# Designing a Minibinder Strand by Strand: Lecture Notes

The target is a bacterial Activator of Hsp90 ATPase homologue 1/2-like C-terminal domain-containing protein.

Target sequence: MTDTTFVYVIYMATTPEKLWEALTSSDFTEKYFFGSKIESDWHEGSTITYSRNGQVSDYGTIQKCEPYRLLSFTWTYVADQASRERPSLVTFELKPMDSTTVKLTLKHENLVPADLVDQEDTFEGLNNGWPAILSNLKSLLETGRTLPPISL

Starting binder sequence: MKRELILEFDGRVLRVIRDNSGRYLLFVRKKGEKKPYPAFSVREEELFNEKIREVIDDEVLEKVLEALR

In silico complex, binder last:
């Protein structure tokens, strides 16, 4: 079985504490993550969900939760759960580079080819969605505002 | 320890997952369809909220509590 992994690295002018809050607070995720509200009890074995319009779109289980440093959870898109053999795995790693800059590494493992979309100018596929989400997150943390809406 | 229940009711299939902290994930689908709709995440005290009760009868929700509490 061949696993596909998506990795994205981005540097942000913020602190580990502020970035962690933005990754784990529904008020933040709703602003930068396509309107999705995140919820979890934030300890290993807890459920994690992303919801839009009051309905769960994605869910998983927390694998590691080390505040301000490492967050890892499984990921299942609800519409695909019946056809997928196993969930994918999301890991966020926060590394302070200095007092003003954090390096965020996103790793999304256990992917299948359908998770990635080789197409320009789309938010479809994890390889297109994650960069858009993280660019919005960076803008929000650095300026207080997400990017203006991007027409595709 | 996660616990899971699958029930059929009124031409639908309900899948429920309860985690150790008392959160319930509910996935409702029509029989014969693969994709669930709707899906909910709530704590036990919110299982009988208005949105869930529009889709799942109180009797079915009571069976969920009995099985997974």
């Amino acid at each position: 079985m061949t696993d596909t992994t998506f990795v994205y690295v981005i540097y942000m002018a913020t602190t580990p504490e502020k970035l962690w809050e933005a990754l784990t607070s529904s008020d933040f995720t709703e602003k930068y993550f396509f309107g999705s509200k995140i919820e979890s009890d934030w300890h290993e074995g807890s459920t994690i969900t992303y919801s839009r319009n009051g309905q769960v779109s994605d869910y998983g289980t927390i694998q590691k939760c080390e505040p301000y440093r490492l967050l890892s959870f499984t990921w299942t898109y609800v519409a695909d759960q019946a056809s997928r053999e196993r969930p994918s795995l999301v890991t966020f790693e926060l590394k302070p580079m200095d007092s003003t800059t954090v390096k965020l590494t996103l790793k999304h493992e256990n992917l299948v080819p359908a998770d990635l979309v080789d197409q320009e100018d789309t938010f479809e596929g994890l390889n297109n969605g994650w960069p858009a989400i993280l660019s919005n997150l960076k803008s929000l943390l650095e300026t207080g505002r997400t990017l203006p809406p991007i027409s595709l | 320890m996660k616990r899971e229940l699958i029930l059929e009711f009124d031409g639908r299939v309900l899948r429920v997952i309860r985690d150790n902290s008392g959160r319930y994930l509910l996935f409702v689908r029509k029989k014969g369809e693969k994709k669930p709709y709707p899906a909910f995440s709530v704590r036990e005290e919110e299982l009988f909220n208005e949105k869930i009760r529009e889709v799942i009868d109180d009797e079915v929700l009571e069976k969920v509590l009995e099985a997974l509490r």

All structures and outcomes here are computed, not measured: each effect was judged by comparing how a structure prediction model rated the interfaces.

## 1. Ala39Pro

Ala39 sat on the binder's fourth strand, where it made a backbone-to-backbone hydrogen bond with the target's Val56 and rested its small side chain on the same residue. The substitution put proline there.

Provided Ala39Pro was present, the binder's predicted hold on the target loosened. The model did not settle on a placement for the variant, so no new contacts can be read. Proline has no backbone N-H to offer, which probably makes it a poor fit for a strand that pairs with the target. The starting design remained the best so far.

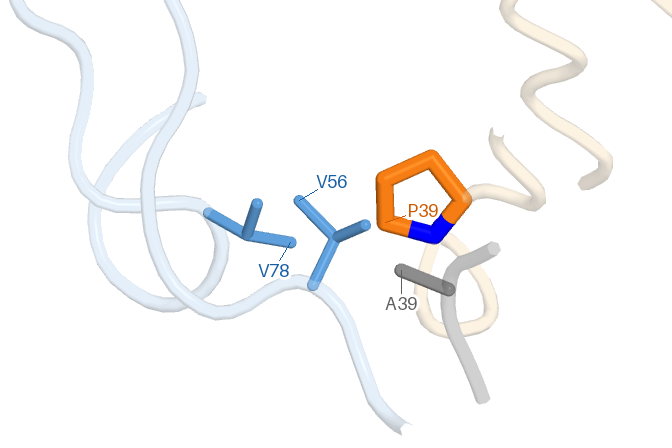
Close-up of Ala39Pro, with the old side chain in gray, the new one in orange and the target's Val56 and Val78 in blue. Dashes in these pictures mark polar contacts in a single prediction; some don't hold up in repeat predictions, and the text doesn't count them.

## 2. Leu25Tyr + Ser41His

This design changed two strand residues. Leu25, on strand 3, lay against the target's Thr47 and Tyr59; Ser41, on strand 4, lay against Thr49.

Leu25Tyr + Ser41His rendered the binder less potent at binding the target, according to the prediction. The variant's position on the target was too uncertain to show what the new side chains touched. Both replacements are bulkier than the originals, so crowding is a possible cause, but the pair cannot be separated. Neither change was kept.

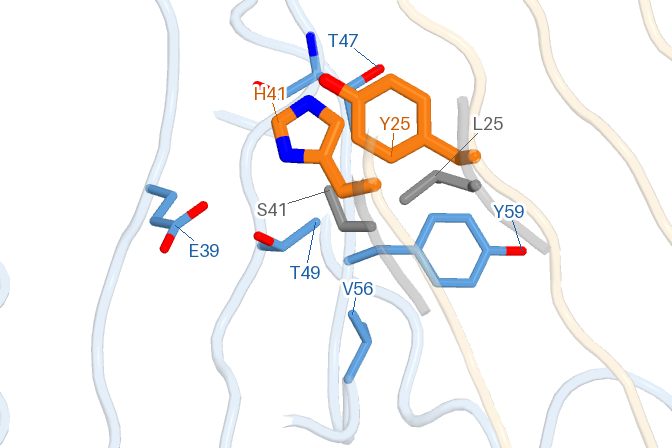
Close-up of Leu25Tyr + Ser41His, with the target's Glu39, Thr47, Thr49, Val56 and Tyr59.

## 3. Phe27Tyr + Pro38Leu

Phe27, on strand 3, packed against the target's Tyr59 and Val78. Pro38, on strand 4, made only slight contact with Gln55.

Under the Phe27Tyr + Pro38Leu variant, interaction with the target was predicted to be disfavoured. Again the model gave no placement firm enough to interpret. Tyrosine keeps the aromatic ring but adds a polar hydroxyl, which may have suited this partly greasy site less well; the share owed to Pro38Leu is unknown. The starting design still stood.

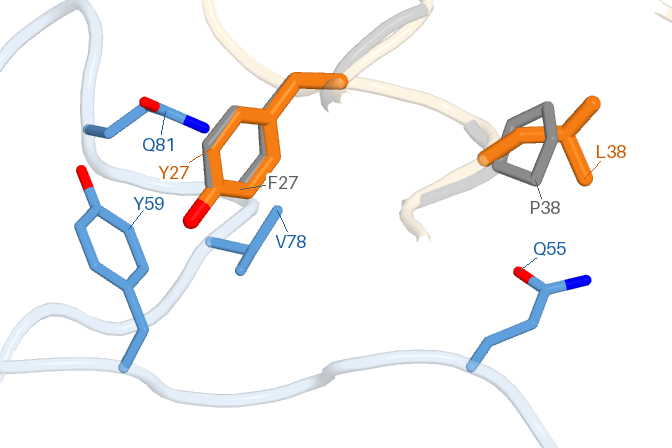
Close-up of Phe27Tyr + Pro38Leu, the variant laid onto the earlier design's pose, with the target's Gln55, Tyr59, Val78 and Gln81.

## 4. Ala39Val

This design returned to Ala39, the strand 4 residue that paired with the target's Val56 through its backbone and touched it with its methyl group. Valine is a modest enlargement that stays greasy.

Curator note: with Ala39Val in place, the binder plausibly binds the target worse, by the model's estimate. The predicted pose was not dependable, and the known contacts do not explain the loss, since valine is usually at home in a strand. Alanine stayed at position 39.

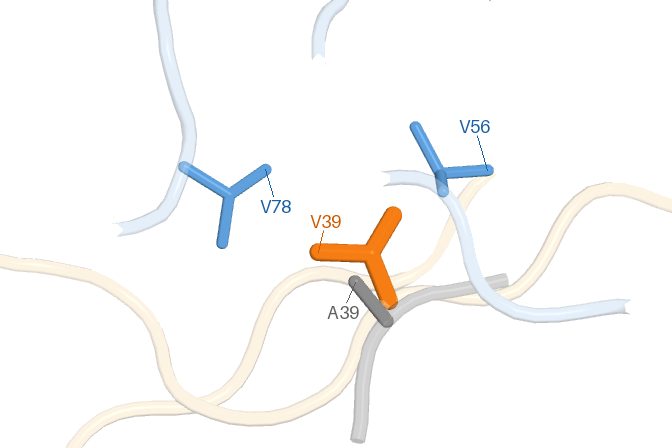
Close-up of Ala39Val, with the target's Val56 and Val78.

## 5. Arg15Glu + Glu33Ser

Arg15, on strand 2, formed a hydrogen bond with the target's Gln81. Glu33 sat in a loop and had no lasting contact with the target. The first substitution reversed a charge; the second removed one.

Provided Arg15Glu + Glu33Ser was present, the binder's hold on the target was expected to loosen. No reliable set of new contacts emerged. Glutamate is shorter than arginine and oppositely charged, so the bond to Gln81 may have been lost, though the two changes were not tested apart. Both were dropped.

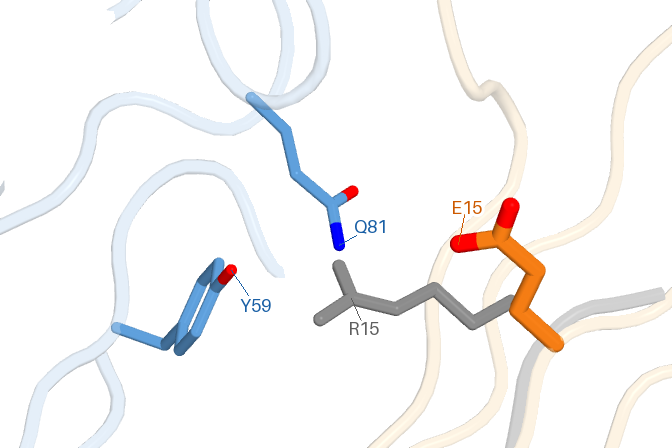
Close-up of Arg15Glu, with the target's Tyr59 and Gln81.

## 6. Asp19Glu + Leu25Gln

Asp19, on strand 2, made hydrogen bonds to the target's Thr47, both to its backbone and to its side chain, and packed against it, despite lying near the like-charged Asp41. Leu25, on strand 3, covered Thr47 and Tyr59.

Asp19Glu + Leu25Gln rendered the binder less potent at binding the target in the model's ranking. Where the altered side chains would sit could not be said with confidence. Glutamate keeps the charge but is longer, while glutamine puts a polar group where a greasy one had been; either could have hurt. The best design so far was unchanged.

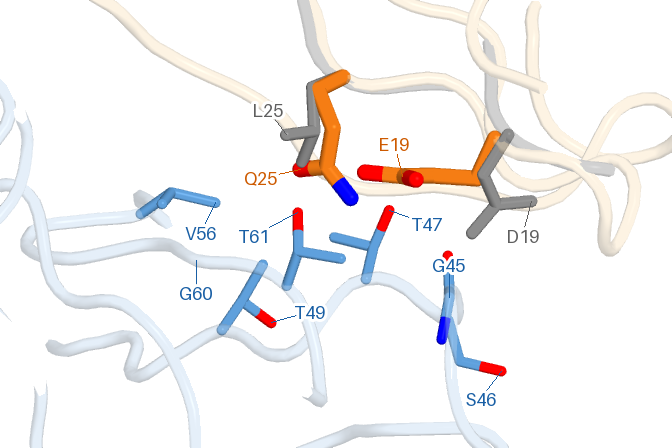
Close-up of Asp19Glu + Leu25Gln, the variant laid onto the earlier design's pose, with the target's Gly45, Ser46, Thr47, Thr49, Val56, Gly60 and Thr61.

## 7. Tyr37Glu + Ala39Glu

Both residues lay on strand 4. Tyr37 brushed the target's Gln55, and Ala39 held its backbone pairing and side-chain contact with Val56. The substitutions brought in two negative charges.

Under the Tyr37Glu + Ala39Glu variant, interaction with the target was predicted to be disfavoured. The model could not place the variant securely. Two like charges close together on one strand, near the greasy Val56, are a plausible burden, but neither glutamate was tried alone. The starting residues were retained.

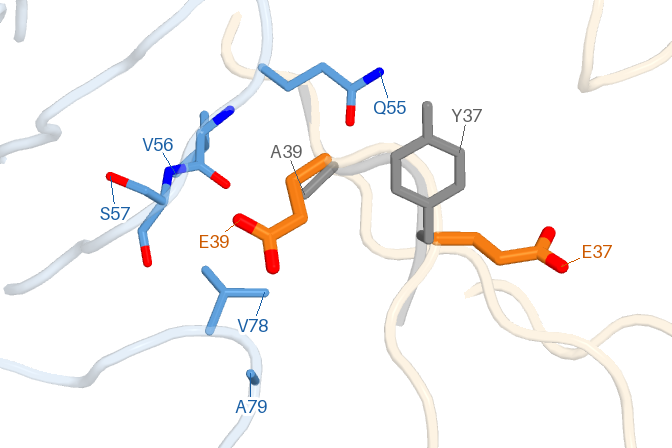
Close-up of Tyr37Glu + Ala39Glu, the variant laid onto the earlier design's pose, with the target's Gln55, Val56, Ser57, Val78 and Ala79.

## 8. Lys2Tyr + Arg23Asn

Lys2, in a loop near the start of the chain, made a hydrogen bond to the target's Thr61. Arg23, on strand 3, formed a salt bridge with Glu39 and packed on Thr47.

Curator note: with Lys2Tyr + Arg23Asn in place, the binder plausibly binds the target worse, as computed. The new contacts remained unresolved. Asparagine is neutral and cannot form a salt bridge with Glu39, which offers one likely reason, though Lys2Tyr may also have contributed. Neither substitution was carried forward.

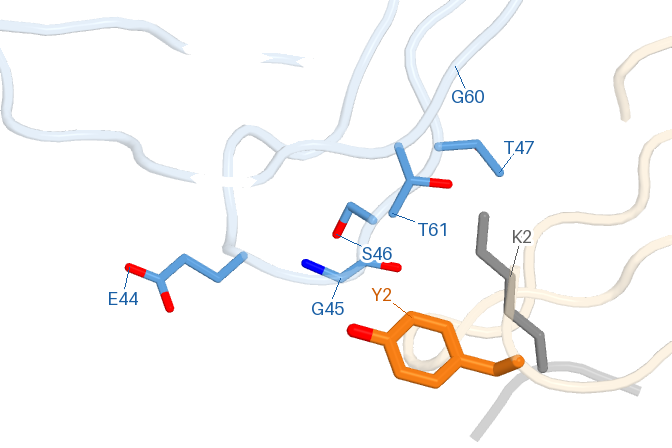
Close-up of Lys2Tyr, with the target's Glu44, Gly45, Ser46, Thr47, Gly60 and Thr61.

## 9. Arg23Ala

Here Arg23 was changed alone. Its salt bridge with the target's Glu39 and its packing on Thr47 were both at stake, because alanine is small and uncharged.

Provided Arg23Ala was present, the binder's hold on the target was predicted to loosen. The variant's pose was not clear enough to list contacts, but the simplest inference is that the positive charge facing Glu39 mattered. Arginine stayed at position 23.

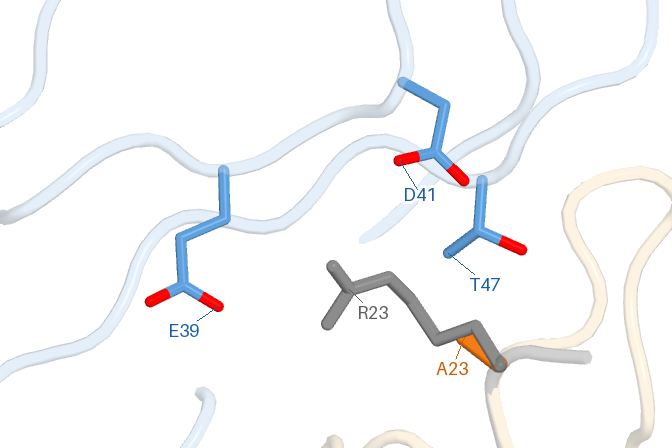
Close-up of Arg23Ala, the variant laid onto the earlier design's pose, with the target's Glu39, Asp41 and Thr47.

## 10. Ala39Arg + Phe40Leu

Two neighbours on strand 4 changed together. Ala39 paired with the target's Val56 and touched it; Phe40 only grazed Gly54 and Val56.

Ala39Arg + Phe40Leu rendered the binder far more potent at binding the target, by prediction. Arg39 kept the backbone pairing with Val56, added a backbone hydrogen bond to Gln55 and a side-chain hydrogen bond to the backbone of Val56, and packed on Gln55, Val56 and Val78. Leu40 still made only light contact. Elsewhere, Ile17 came to rest on Tyr59, while Ser41 lost Thr49. Arginine's length and hydrogen-bonding ability probably helped, though Phe40Leu was not tested separately. Both substitutions were carried forward.

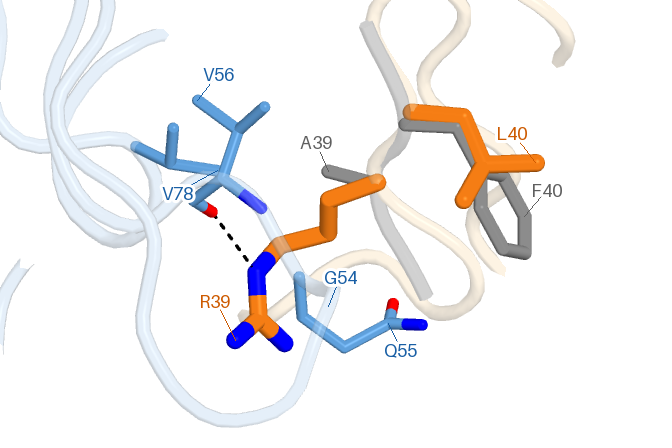
Close-up of Ala39Arg + Phe40Leu, with the target's Gly54, Gln55, Val56 and Val78.

## 11. Arg15Met + Tyr37Ala

In the new best design, Arg15 made hydrogen bonds to the target's Tyr59 and Gln81, and Tyr37 packed on Gln55. This design replaced them with methionine and alanine.

Under the Arg15Met + Tyr37Ala variant, interaction with the target was predicted to be strongly disfavoured. No trustworthy pose was available for comparison. Methionine's side chain cannot replace arginine's hydrogen bonds, and alanine offers much less surface than tyrosine; the two losses cannot be weighed apart. The best design so far kept Arg15 and Tyr37.

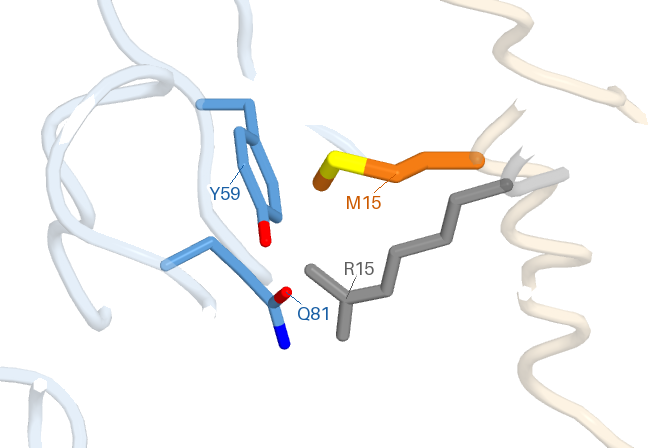
Close-up of Arg15Met, with the target's Tyr59 and Gln81.

## 12. Leu25Gln + Lys34Asn

Leu25 still covered the target's Thr47 and Tyr59 from strand 3. Lys34, in a loop, came only marginally close to Ala79 and Asp80.

Curator note: with Leu25Gln + Lys34Asn in place, the binder plausibly binds the target much worse, on the model's evidence. The resulting contacts could not be assigned. Exchanging a greasy side chain for a polar one at position 25 is the more obvious suspect, given how little Lys34 touched, but this remains an inference. Both changes were set aside.

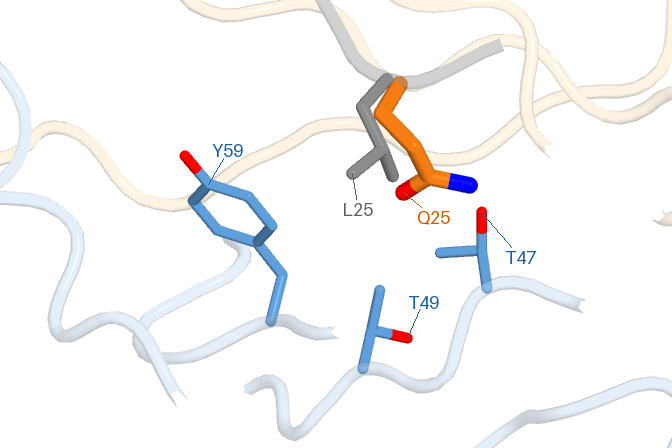
Close-up of Leu25Gln, the variant laid onto the earlier design's pose, with the target's Thr47, Thr49 and Tyr59.

## 13. Leu25Ile + Arg39Phe

Leu25 had the same two partners, Thr47 and Tyr59. Arg39 held the target's Gln55 and Val56 through hydrogen bonds and also packed on Val78.

Provided Leu25Ile + Arg39Phe was present, the binder's hold on the target was predicted to loosen greatly. The model left the variant's placement in doubt. Phenylalanine is large and greasy, but its side chain cannot form arginine's hydrogen bond to the Val56 backbone, a likely part of the cost. Leu25Ile was a subtler change of shape whose effect is unknown. Leu25 and Arg39 remained.

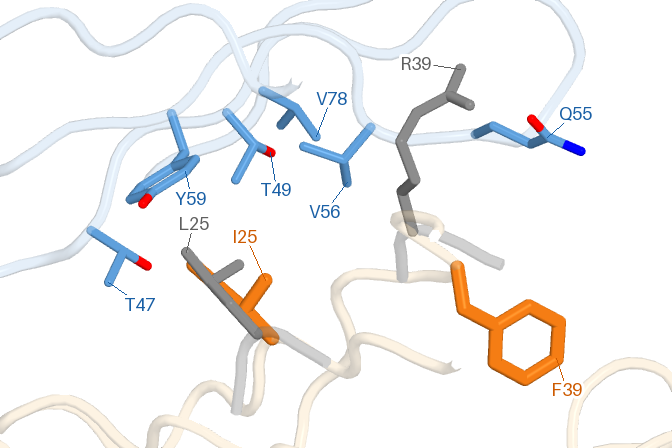
Close-up of Leu25Ile + Arg39Phe, with the target's Thr47, Thr49, Gln55, Val56, Tyr59 and Val78.

## 14. Lys2Ile

Lys2, in its loop, was still linked to the target's Thr61 by a hydrogen bond. Isoleucine gave up both the charge and that bond.

Lys2Ile rendered the binder more potent at binding the target, according to the prediction. Ile2 packed on Thr61 instead. Further away, Asn20 gained a backbone pairing with Gly45, Leu25 reached Thr49 and Lys34 reached Gln81, while Arg15 lost its bond to Gln81. A greasy side chain may simply suit this spot better than a charged one. Lys2Ile joined the best design so far.

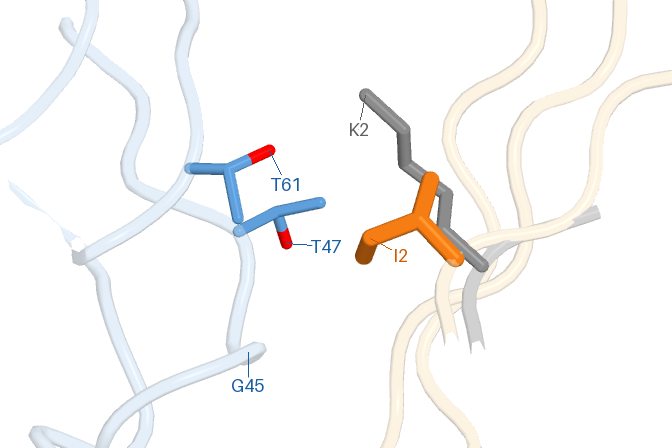
Close-up of Lys2Ile, with the target's Gly45, Thr47 and Thr61.

## 15. Asp19Gln

Asp19 made hydrogen bonds to the target's Thr47 through both its backbone and its side chain, and packed on Ser46 and Thr47, with Asp41's like charge nearby. Glutamine removed the negative charge and lengthened the side chain.

Under the Asp19Gln variant, interaction with the target was predicted to be strongly disfavoured. The binder took up a different pose, in which Gln19 made only faint contact with Glu39, Ser40 and Asp41. Relieving the like charge evidently did not compensate in the model, perhaps because the aspartate's bonds to Thr47 were worth more. Asp19 was kept.

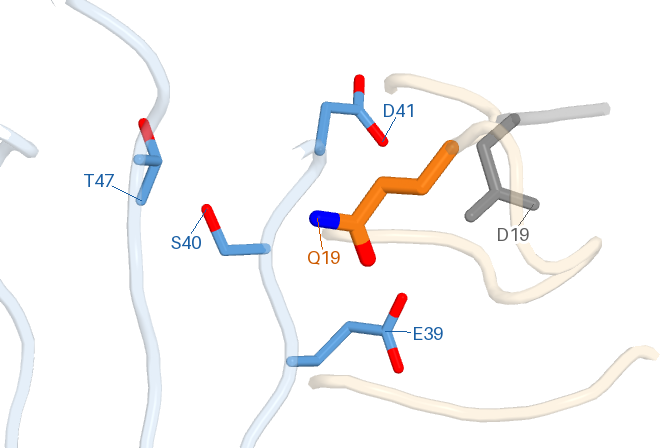
Close-up of Asp19Gln, the old binder laid onto the new pose, with the target's Glu39, Ser40, Asp41 and Thr47.

## 16. Arg23Asn

By now Arg23 formed salt bridges with two target residues, Glu39 and Asp41, and packed on Glu39. This time asparagine was tried there on its own.

Curator note: with Arg23Asn in place, the binder plausibly binds the target much worse, in the model's view. Its new contacts could not be established. Asparagine is shorter and carries no charge, so losing the attraction to two acidic residues is the likely reason. Arginine held its place.

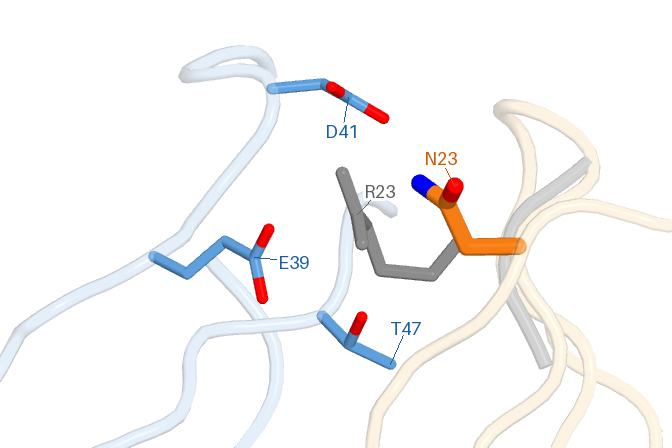
Close-up of Arg23Asn, the variant laid onto the earlier design's pose, with the target's Glu39, Asp41 and Thr47.

## 17. Leu40Arg + Arg43Ile

Leu40 touched the target's Gly54, Gln55 and Val56 only lightly. Arg43, further along strand 4, formed a salt bridge with Asp41. The pair of substitutions added a positive charge at one position and removed one at the other.

Provided Leu40Arg + Arg43Ile was present, the binder's hold on the target was predicted to loosen greatly. The variant had no well-defined pose. Isoleucine cannot form a salt bridge with Asp41, which probably counted, but Leu40Arg may share the blame. Neither change was adopted.

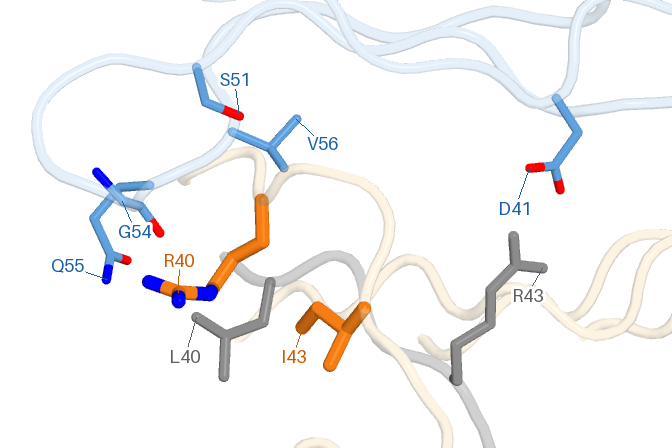
Close-up of Leu40Arg + Arg43Ile, the variant laid onto the earlier design's pose, with the target's Asp41, Ser51, Gly54, Gln55 and Val56.

## 18. Glu54Lys + Asp57Ser

Glu54, on the binder's helix, and Asp57, in a loop, both sat away from the interface with no lasting target contact. The substitutions made this region less negative.

Glu54Lys + Asp57Ser rendered the binder more potent at binding the target, by the model's reckoning. The new residues did not touch the target either. Phe27 gained contact with Gln81, while Arg15 lost its bond to Tyr59 and Lys34 lost Gln81. These small shifts do not explain the gain. Both substitutions were carried forward.

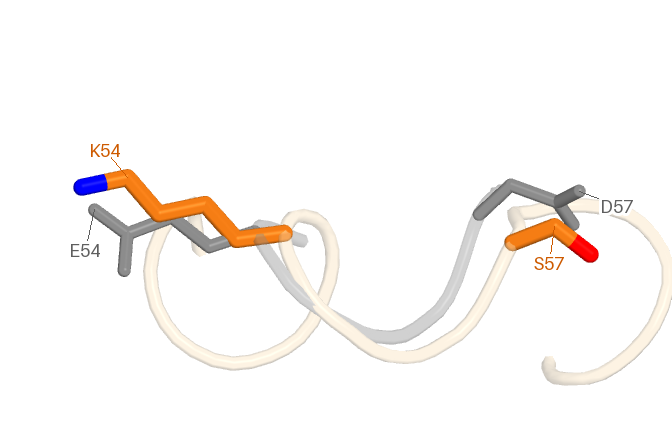
Close-up of Glu54Lys + Asp57Ser, with no target residue close enough to be drawn.

## The best design overall

The last design was the best overall, and it was predicted to bind far better than the starting one. It carries Lys2Ile, Ala39Arg, Phe40Leu, Glu54Lys and Asp57Ser.

Final binder sequence: MIRELILEFDGRVLRVIRDNSGRYLLFVRKKGEKKPYPRLSVREEELFNEKIRKVISDEVLEKVLEALR

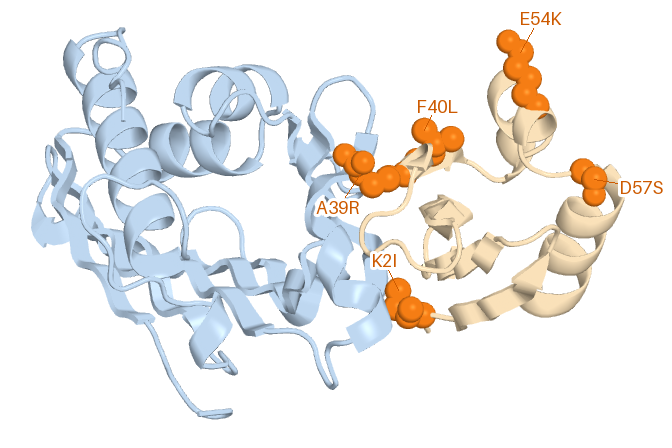
The whole final complex, with the target in pale blue, the binder in pale orange and the side chains that differ from the start as orange spheres.

## What this target wants from a binder

The predictions favor positive charge opposite the target's acidic patch. Arg23 faces Glu39 and Asp41, and both neutral replacements tested alone were predicted to weaken binding. Arg43 also pairs with Asp41, but it was only changed alongside Leu40. Asp19 is the exception: it is acidic near Asp41, yet its bonds to Thr47 appear to make it worth keeping.

At position 39, facing Gln55, Val56 and Val78, the predictions favor a long side chain that can form hydrogen bonds. Proline, valine, glutamate and phenylalanine all fared worse there, though the last two came with other changes, and arginine's gain came together with Phe40Leu.

Greasy side chains appear to suit the surface around Thr47, Thr49, Tyr59 and Val78, which Leu25 and Phe27 cover. Every replacement at these two positions was predicted to hurt, but always with a partner. At position 2, beside Thr61, isoleucine alone was favored over lysine.

What the predictions advise against is removing charge at position 23, altering Asp19, or placing proline in the pairing strand. Arg15 and Tyr37 are best left alone, on less certain evidence. Finally, changes away from the interface can still matter in the model, even when the contacts do not show why.